# Substitutions in a minibinder against a Leptonema DinB-like protein

The site on this DinB-like domain-containing protein from Leptonema posed a mixed chemical problem. Greasy side chains lay beside histidines and a border rich in arginine, so a binder had to cover nonpolar surface while satisfying polar and charged groups. All structures here were computer models, and every outcome was predicted from them rather than measured.

Target sequence: MRSLPVIVFSKNKAELVEQIDRVHRELAEFYKELPLDRMLVPADPMGWSARKNLHHIASTNRTMARYIGLPVWVLRMMGRPANASLTVEQIVPTNRPHITDHGTYRTGRTLDAKRLDRDINDLLESARMLAAAIEGKTEEQLDSLKSLFGGMTLRMFAHFVLKHSVYHSNVVRFRMENR

Starting binder, a 74-residue minibinder: MDDDDERIRRRLELFFQIFDLVFDKLDYDDDDFDDDPDTPPDHEEVDFKIILILFIADFLDSDQLEQLIRYLEQ

Predicted starting complex, target first:
Amino acid sequence: MRSLPVIVFSKNKAELVEQIDRVHRELAEFYKELPLDRMLVPADPMGWSARKNLHHIASTNRTMARYIGLPVWVLRMMGRPANASLTVEQIVPTNRPHITDHGTYRTGRTLDAKRLDRDINDLLESARMLAAAIEGKTEEQLDSLKSLFGGMTLRMFAHFVLKHSVYHSNVVRFRMENR
Amino acid sequence: MDDDDERIRRRLELFFQIFDLVFDKLDYDDDDFDDDPDTPPDHEEVDFKIILILFIADFLDSDQLEQLIRYLEQ
């Protein structure tokens, strides 16, 4: 299967917006190549389907774009970043048992090419929303405003969201390759 | 790696789990999306609920985060 992108530190807005866009275009191509009949099958015995993972990363992008897109005065009320020295390499996937292996997901619906195309367009739109939210902040604001968790700046939080999108897609890839 | 880096790494691992658990509990699923494929559901209220919970979780220490994870897994 297609190799998934590796997230690298983007030092400015233009590079970050480009990485958000490029990474999600590459993920879109990965999901287009998956067998439709296997997109809905949950992992045995329980776990997230490939479609659930796709939907989840799109929803995550959209929700985080909404947070990052809040007015600066609102974001300043959230506090100051505690981990200004955090690096992209320190943002790693959990090695604990994860919800994608144990969460419940149910669907009896047939996924067809039209529905998959819609899901993929939703992913790409969610990535554009995230990129637009980043573009709406200054470089100084990206480094001085606090994210929702981990004490990250908004800049590093965007890298977390990128790594999150790739993580869930690697879960899908691993399960498809190990059948 | 010093003790502060290991503490930060453990905290980020717990947050990664909480992040996905909160979305799993609160976000709509494929059935909701498929019911009206031309008009996707309005996410605004759910989005702000998720944002609020993640914001509150950021004030918790690692033991409290472990407890939250166990609660969300029920």

Each step made one or two substitutions in the reference, meaning the best design up to that point.

## 1. p.Asp47Ser

By the model's reckoning, p.Asp47Ser made a stronger binder than the starting design. In binder helix 3, aspartate had hydrogen-bonded to the target's Thr63 and formed a salt bridge with its Arg66. Serine hydrogen-bonded to both, while the binder's Asp42 gained salt bridges to Arg62 and Arg66. A small hydroxyl may have kept the polar links while letting another carboxylate engage the arginines. This variant became the reference.

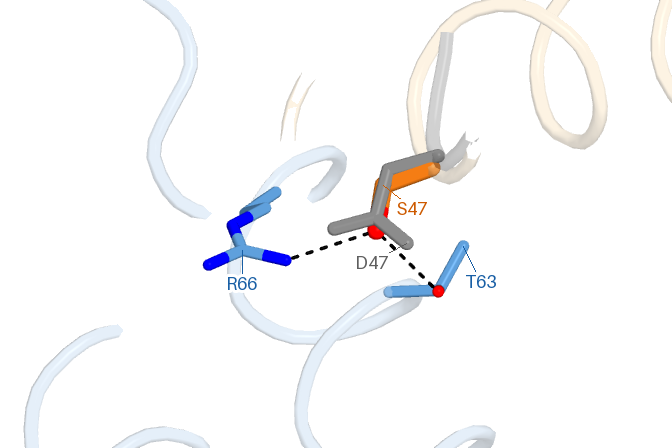
Position 47 in p.Asp47Ser beside Thr63 and Arg66, with the old side chain gray, the new one orange and target residues blue. Only one of the repeated predictions is pictured each time, with dashes for its possible hydrogen bonds; the text counts only contacts that most of the models share.

## 2. p.Phe23Val

In silico, affinity declined with p.Phe23Val. The phenylalanine, in binder helix 1, had spread across the target's His56, Ser59, Thr60, Thr63 and Met64, whereas valine reached only His56. The short side chain probably left this broad patch underfilled, and it was not kept.

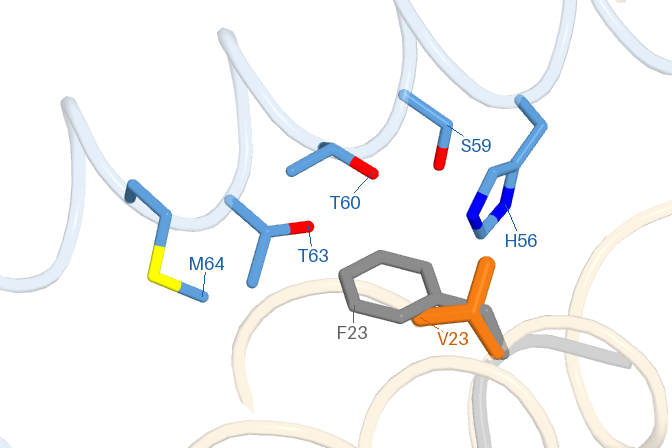
p.Phe23Val with target His56, Ser59, Thr60, Thr63 and Met64.

## 3. p.Leu12Ile and p.Asp58Asn

With p.Leu12Ile and p.Asp58Asn, the binder was expected to grip more loosely than the reference. In helix 1, Leu12 had grazed the target's Gln90 and Met152; isoleucine rested on Leu86 and Phe149. In helix 3, Asp58 had touched target Phe149, paired with Lys146 and hydrogen-bonded to the Gly150 backbone. Asparagine traded these for contact with Leu148, including a backbone hydrogen bond. Either substitution could have been responsible, and both were dropped.

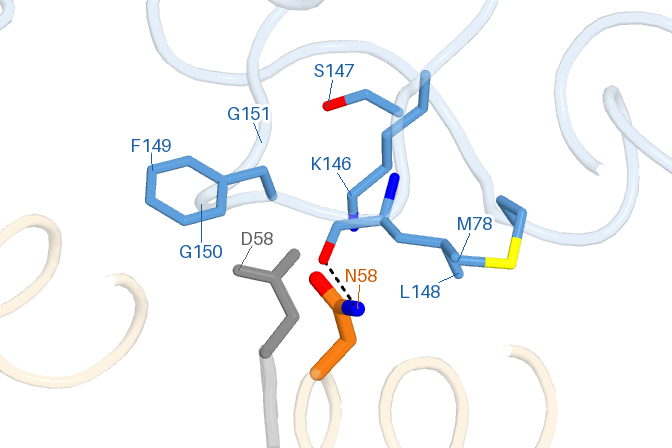
p.Asp58Asn beside the target loop from Lys146 to Gly151.

## 4. p.Gln17Glu and p.His43Asp

The model rated the variant with p.Gln17Glu and p.His43Asp as good a binder as the reference. In helix 1, Gln17 had leaned on the target's Arg96; glutamate formed a salt bridge with it and touched His98. Loop residue His43 had only brushed target Arg66, while aspartate paired with Arg62 and Arg66. The binder's Asp34 and Asp42 lost salt bridges, perhaps offsetting these gains. Neither substitution was kept.

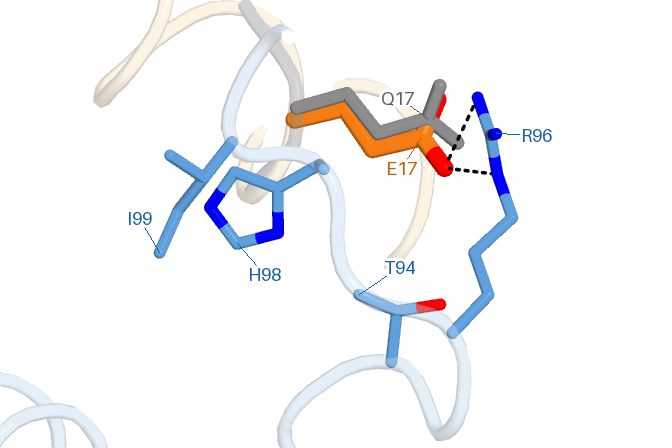
p.Gln17Glu near target Arg96 and His98.

## 5. p.Gln17Glu and p.Phe55Ala

Computed affinity with p.Gln17Glu and p.Phe55Ala was on par with the reference. Glutamate again added a salt bridge to the target's Arg96. In binder helix 3, alanine lost the phenylalanine's contact with target Met78 and scarcely reached Leu148. The effects could have cancelled or both been small. The reference stood.

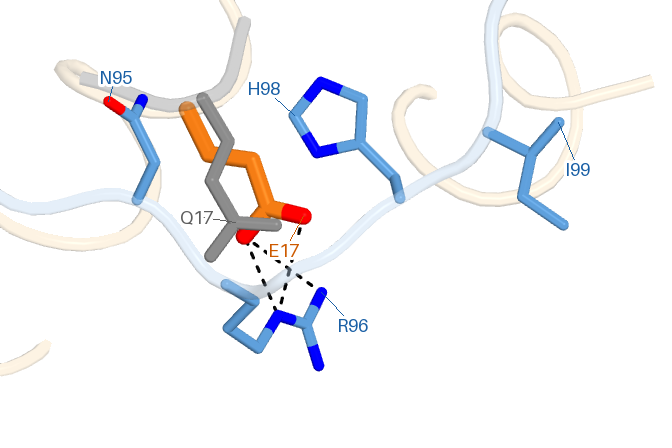
p.Gln17Glu among target Asn95, Arg96, His98 and Ile99.

## 6. p.Asp31Glu

After p.Asp31Glu, the predicted grip was about as tight as before. In binder helix 2, the longer acid moved its salt bridge from the target's Arg109 to Arg106. This looked like an even exchange, and it was not adopted.

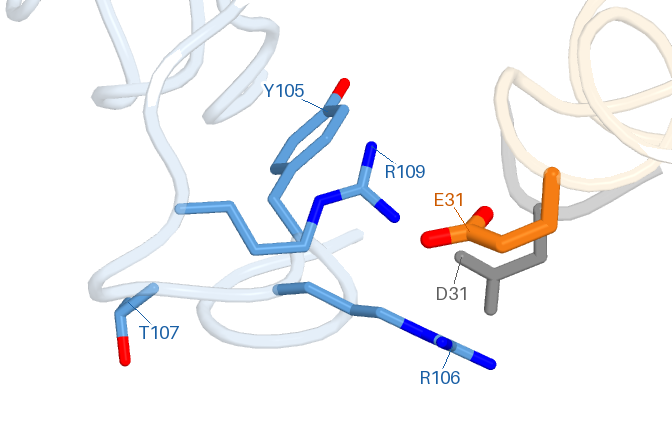
p.Asp31Glu near target Arg106 and Arg109.

## 7. p.Glu44Gln and p.Leu54Val

The model judged p.Glu44Gln with p.Leu54Val a weaker binder than the reference. Both lay in helix 3. Gln44 rested on the target's Arg66 as glutamate had, and Val54 kept the leucine's Leu148 contact while adding Phe149. However, the binder's Phe19 lost touch with target Phe160 and His164. Valine, shorter and less suited to helices, may have disturbed the packing, but neither substitution was tested alone. Both were discarded.

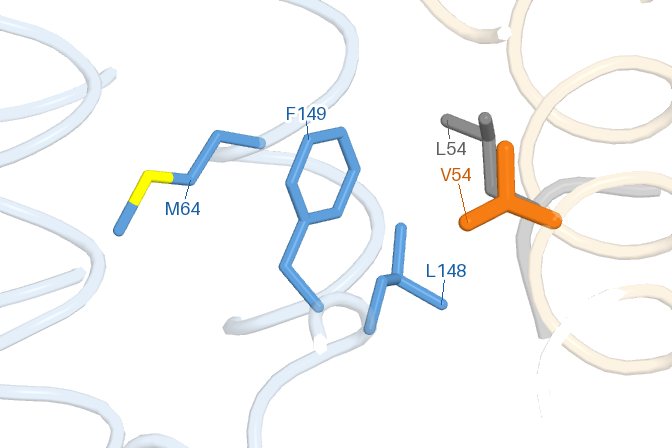
p.Leu54Val with target Met64, Leu148 and Phe149.

## 8. p.His43Asp

Alone, p.His43Asp left in silico affinity level with the reference. Where histidine had hardly met the target's Arg66, aspartate formed salt bridges to Arg62 and Arg66, and its backbone hydrogen-bonded to Arg66. The binder's Asp42 lost its bridge to Arg62, suggesting that the neighboring acids competed. Histidine stayed.

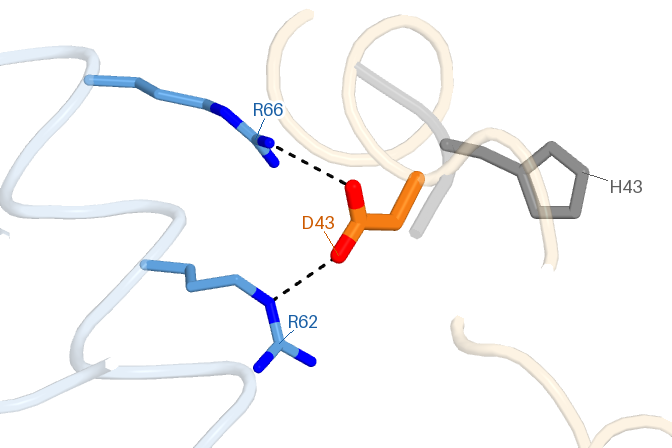
p.His43Asp facing target Arg62 and Arg66.

## 9. p.Asp5Gln and p.Phe19Met

With p.Asp5Gln and p.Phe19Met, the binder was predicted to hold the target more tightly than the reference. Both lay in helix 1. Asp5 had lacked a steady partner, and glutamine just skimmed the target's Gln90. Met19 kept the phenylalanine's contacts with target Met64, Phe149, Phe160 and His164, losing Thr60, while the binder's Leu12 settled against Met152 and Phe160. Flexible methionine may have let the helix seat better, although the credit belonged to the pair. This variant became the reference.

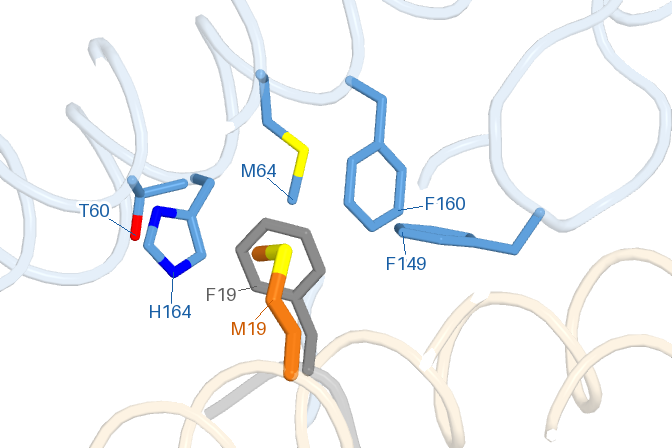
p.Phe19Met among target Thr60, Met64, Phe149, Phe160 and His164.

## 10. p.Asp31Glu

On the new reference, p.Asp31Glu gave an equally good binder by the model's estimate. Aspartate had now paired with the target's Arg106 and Arg109, whereas glutamate only brushed Tyr105 and Arg109. These salt bridges apparently contributed little net benefit. The substitution was not kept.

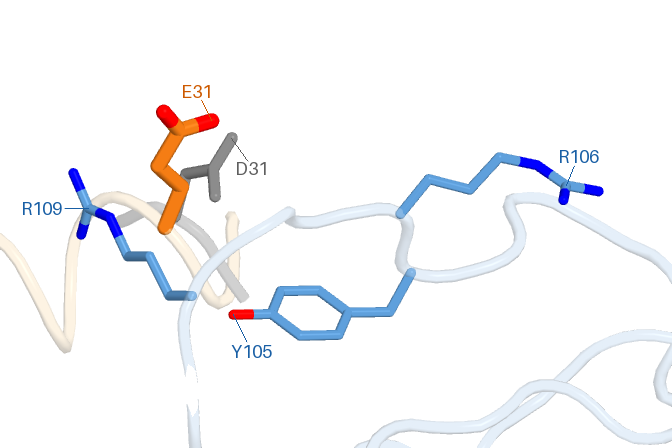
p.Asp31Glu beside target Tyr105, Arg106 and Arg109.

## 11. p.Glu73Lys

Modelled affinity was essentially unchanged by p.Glu73Lys. Reversing this charge in binder helix 4 removed a salt bridge to the target's Arg96 and left a glancing contact with His102. An ion pair so near the chain's end may have been worth little. The reference was retained.

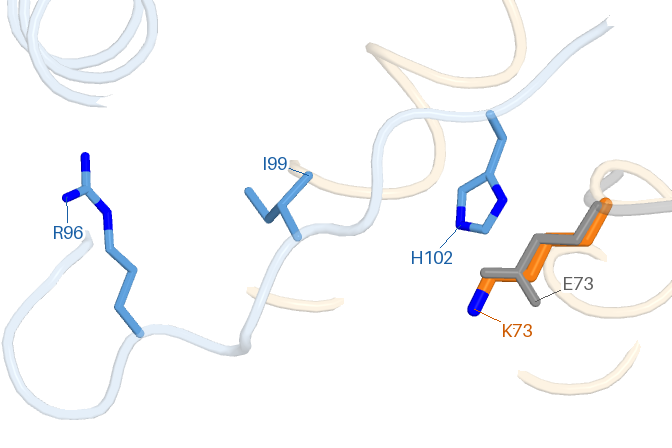
p.Glu73Lys near target Arg96, Ile99 and His102.

## 12. p.Phe55Ala

With p.Phe55Ala alone, the expected grip matched that of the reference. The ring had lain against the target's Met78, and alanine made only faint contact with Met78 and Leu148. As step 5 had hinted, this ring seemed dispensable, but its removal was not carried forward.

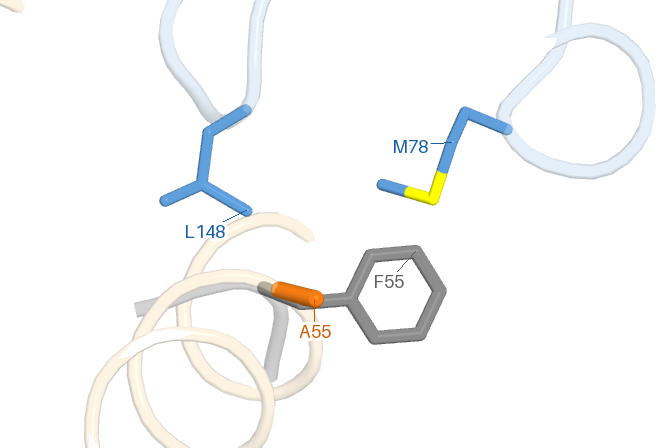
p.Phe55Ala with target Met78 and Leu148.

## 13. p.Asp27Ala and p.Glu73Met

The model placed p.Asp27Ala with p.Glu73Met level with the reference as a binder. In the loop after helix 1, alanine lost the aspartate's hydrogen bond to the target's Ser59. Met73 exchanged the salt bridge with target Arg96 for contact with His98. Neither polar link appeared essential, and the reference stood.

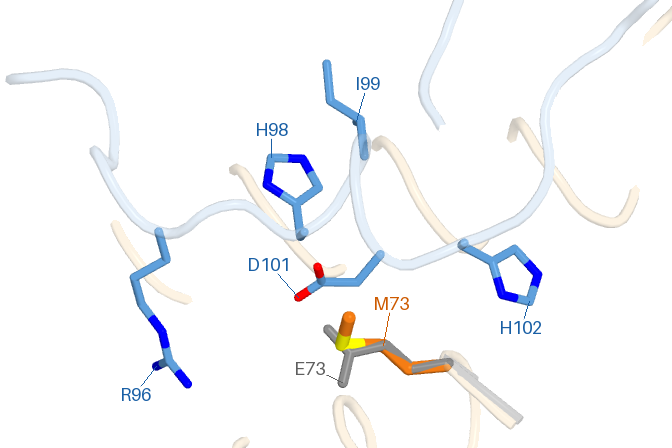
p.Glu73Met near target Arg96 and His98.

## 14. p.Glu13Gln

In silico, p.Glu13Gln had an affinity comparable to the reference. In binder helix 1, glutamine kept the glutamate's contact with the target's Thr94, and its amide added a hydrogen bond to the Pro93 backbone. The binder's Asp20 lost its hydrogen bond to target His164, possibly cancelling the gain. Glutamate stayed.

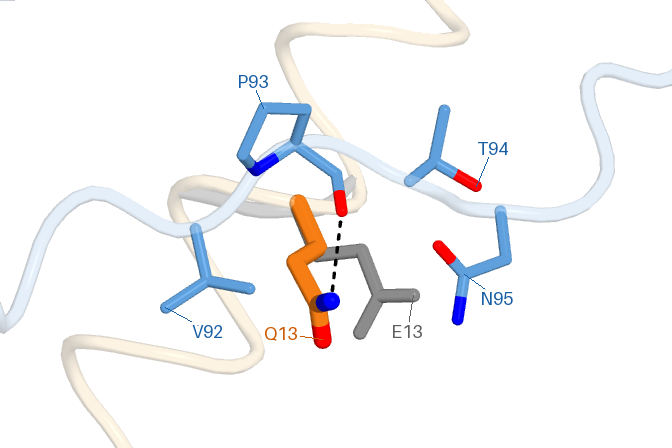
p.Glu13Gln beside target Pro93 and Thr94.

## 15. p.Gln17Glu and p.Asp58Asn

Once p.Gln17Glu and p.Asp58Asn were made, the predicted hold was looser than the reference's. Gln17 had hydrogen-bonded to the target's Thr94 and Arg96, while glutamate merely lay against Arg96. Asn58 again shifted from target Phe149 and the Gly150 backbone to Leu148. Glu17 had been tolerated in earlier pairs and both Asn58 variants fared worse, which cast suspicion on Asn58 without isolating it. Both substitutions were dropped.

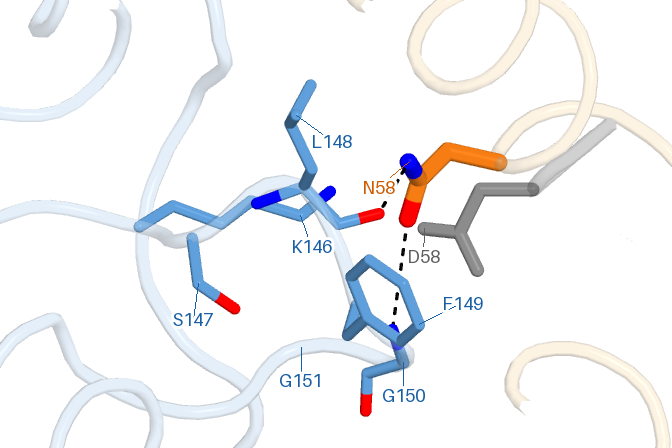
p.Asp58Asn with target Leu148, Phe149 and Gly150.

## 16. p.His43Asp

By the model's reckoning, p.His43Asp bound as well as the current reference. Aspartate again replaced a slight touch on the target's Arg66 with salt bridges to Arg62 and Arg66. The backbones of binder Phe33 and Pro37 lost hydrogen bonds to target Arg118, so contacts may simply have been redistributed. It was not adopted.

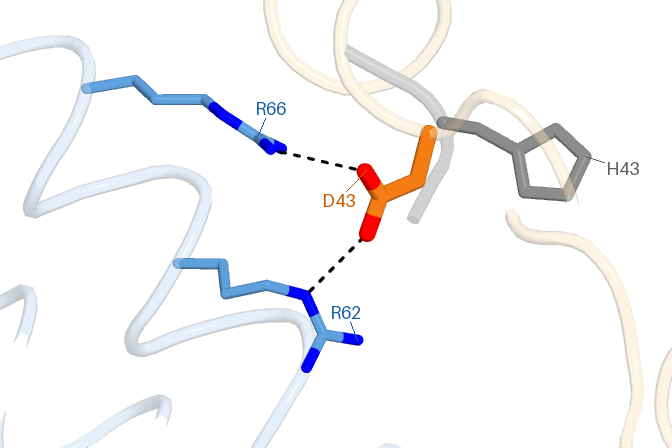
p.His43Asp alongside target Arg62 and Arg66.

## 17. p.Glu44Val

Computed affinity with p.Glu44Val remained on par with the reference. In binder helix 3, valine leaned on the target's Arg66 just as glutamate had, suggesting that this contact did not need a charge. The reference was unchanged.

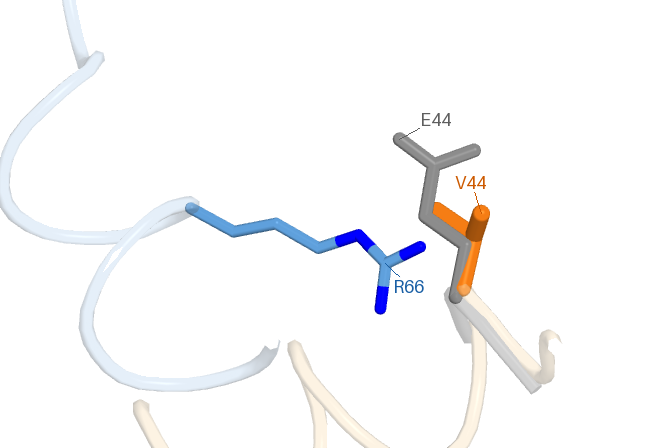
p.Glu44Val against target Arg66.

## The resulting design

The best design came from step 9 and carried p.Asp5Gln, p.Phe19Met and p.Asp47Ser. It was predicted to bind better than the start, and its interface was modelled with confidence.

Final sequence: MDDDQERIRRRLELFFQIMDLVFDKLDYDDDDFDDDPDTPPDHEEVSFKIILILFIADFLDSDQLEQLIRYLEQ

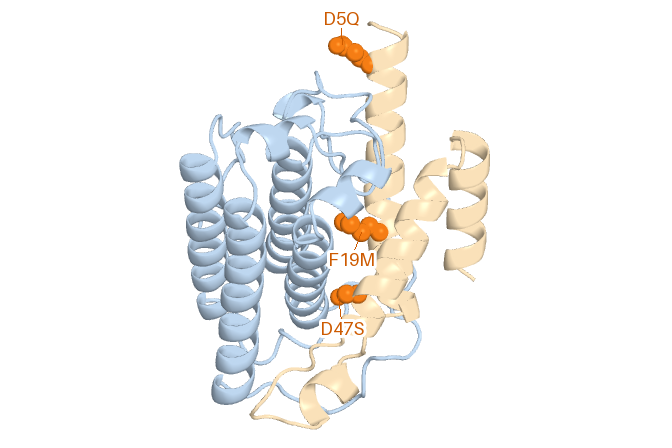
The whole final complex, with the target pale blue, the binder pale orange and side chains that differ from the start as orange spheres.

## What the target wanted

The predictions favored a well-filled nonpolar face on binder helix 1. Position 23 called for a large side chain such as phenylalanine to span the target surface from His56 to Met64. Methionine at 19, introduced together with Gln5, suited the patch around target Phe149 and Phe160. The binder's Phe16 also lay against Phe160, and its Asp20 hydrogen-bonded to target His56, His164 and His168, although neither was varied.

On binder helix 3, the predictions favored a small hydroxyl at 47, facing target Thr63 and Arg66. Leu54 and Asp58, beside the target's Leu148 to Gly150 loop, seemed safest left alone. The substitutions to avoid were valine at 23 and, less certainly because they were only tried in pairs, asparagine at 58 and valine at 54.

Binder acids complemented the target's arginine border, but adding more at 17 or 43 brought no predicted gain. Positions 13, 27, 31, 44, 55 and 73 tolerated change. Overall, the models favored close fit at the center of the site over extra salt bridges around it.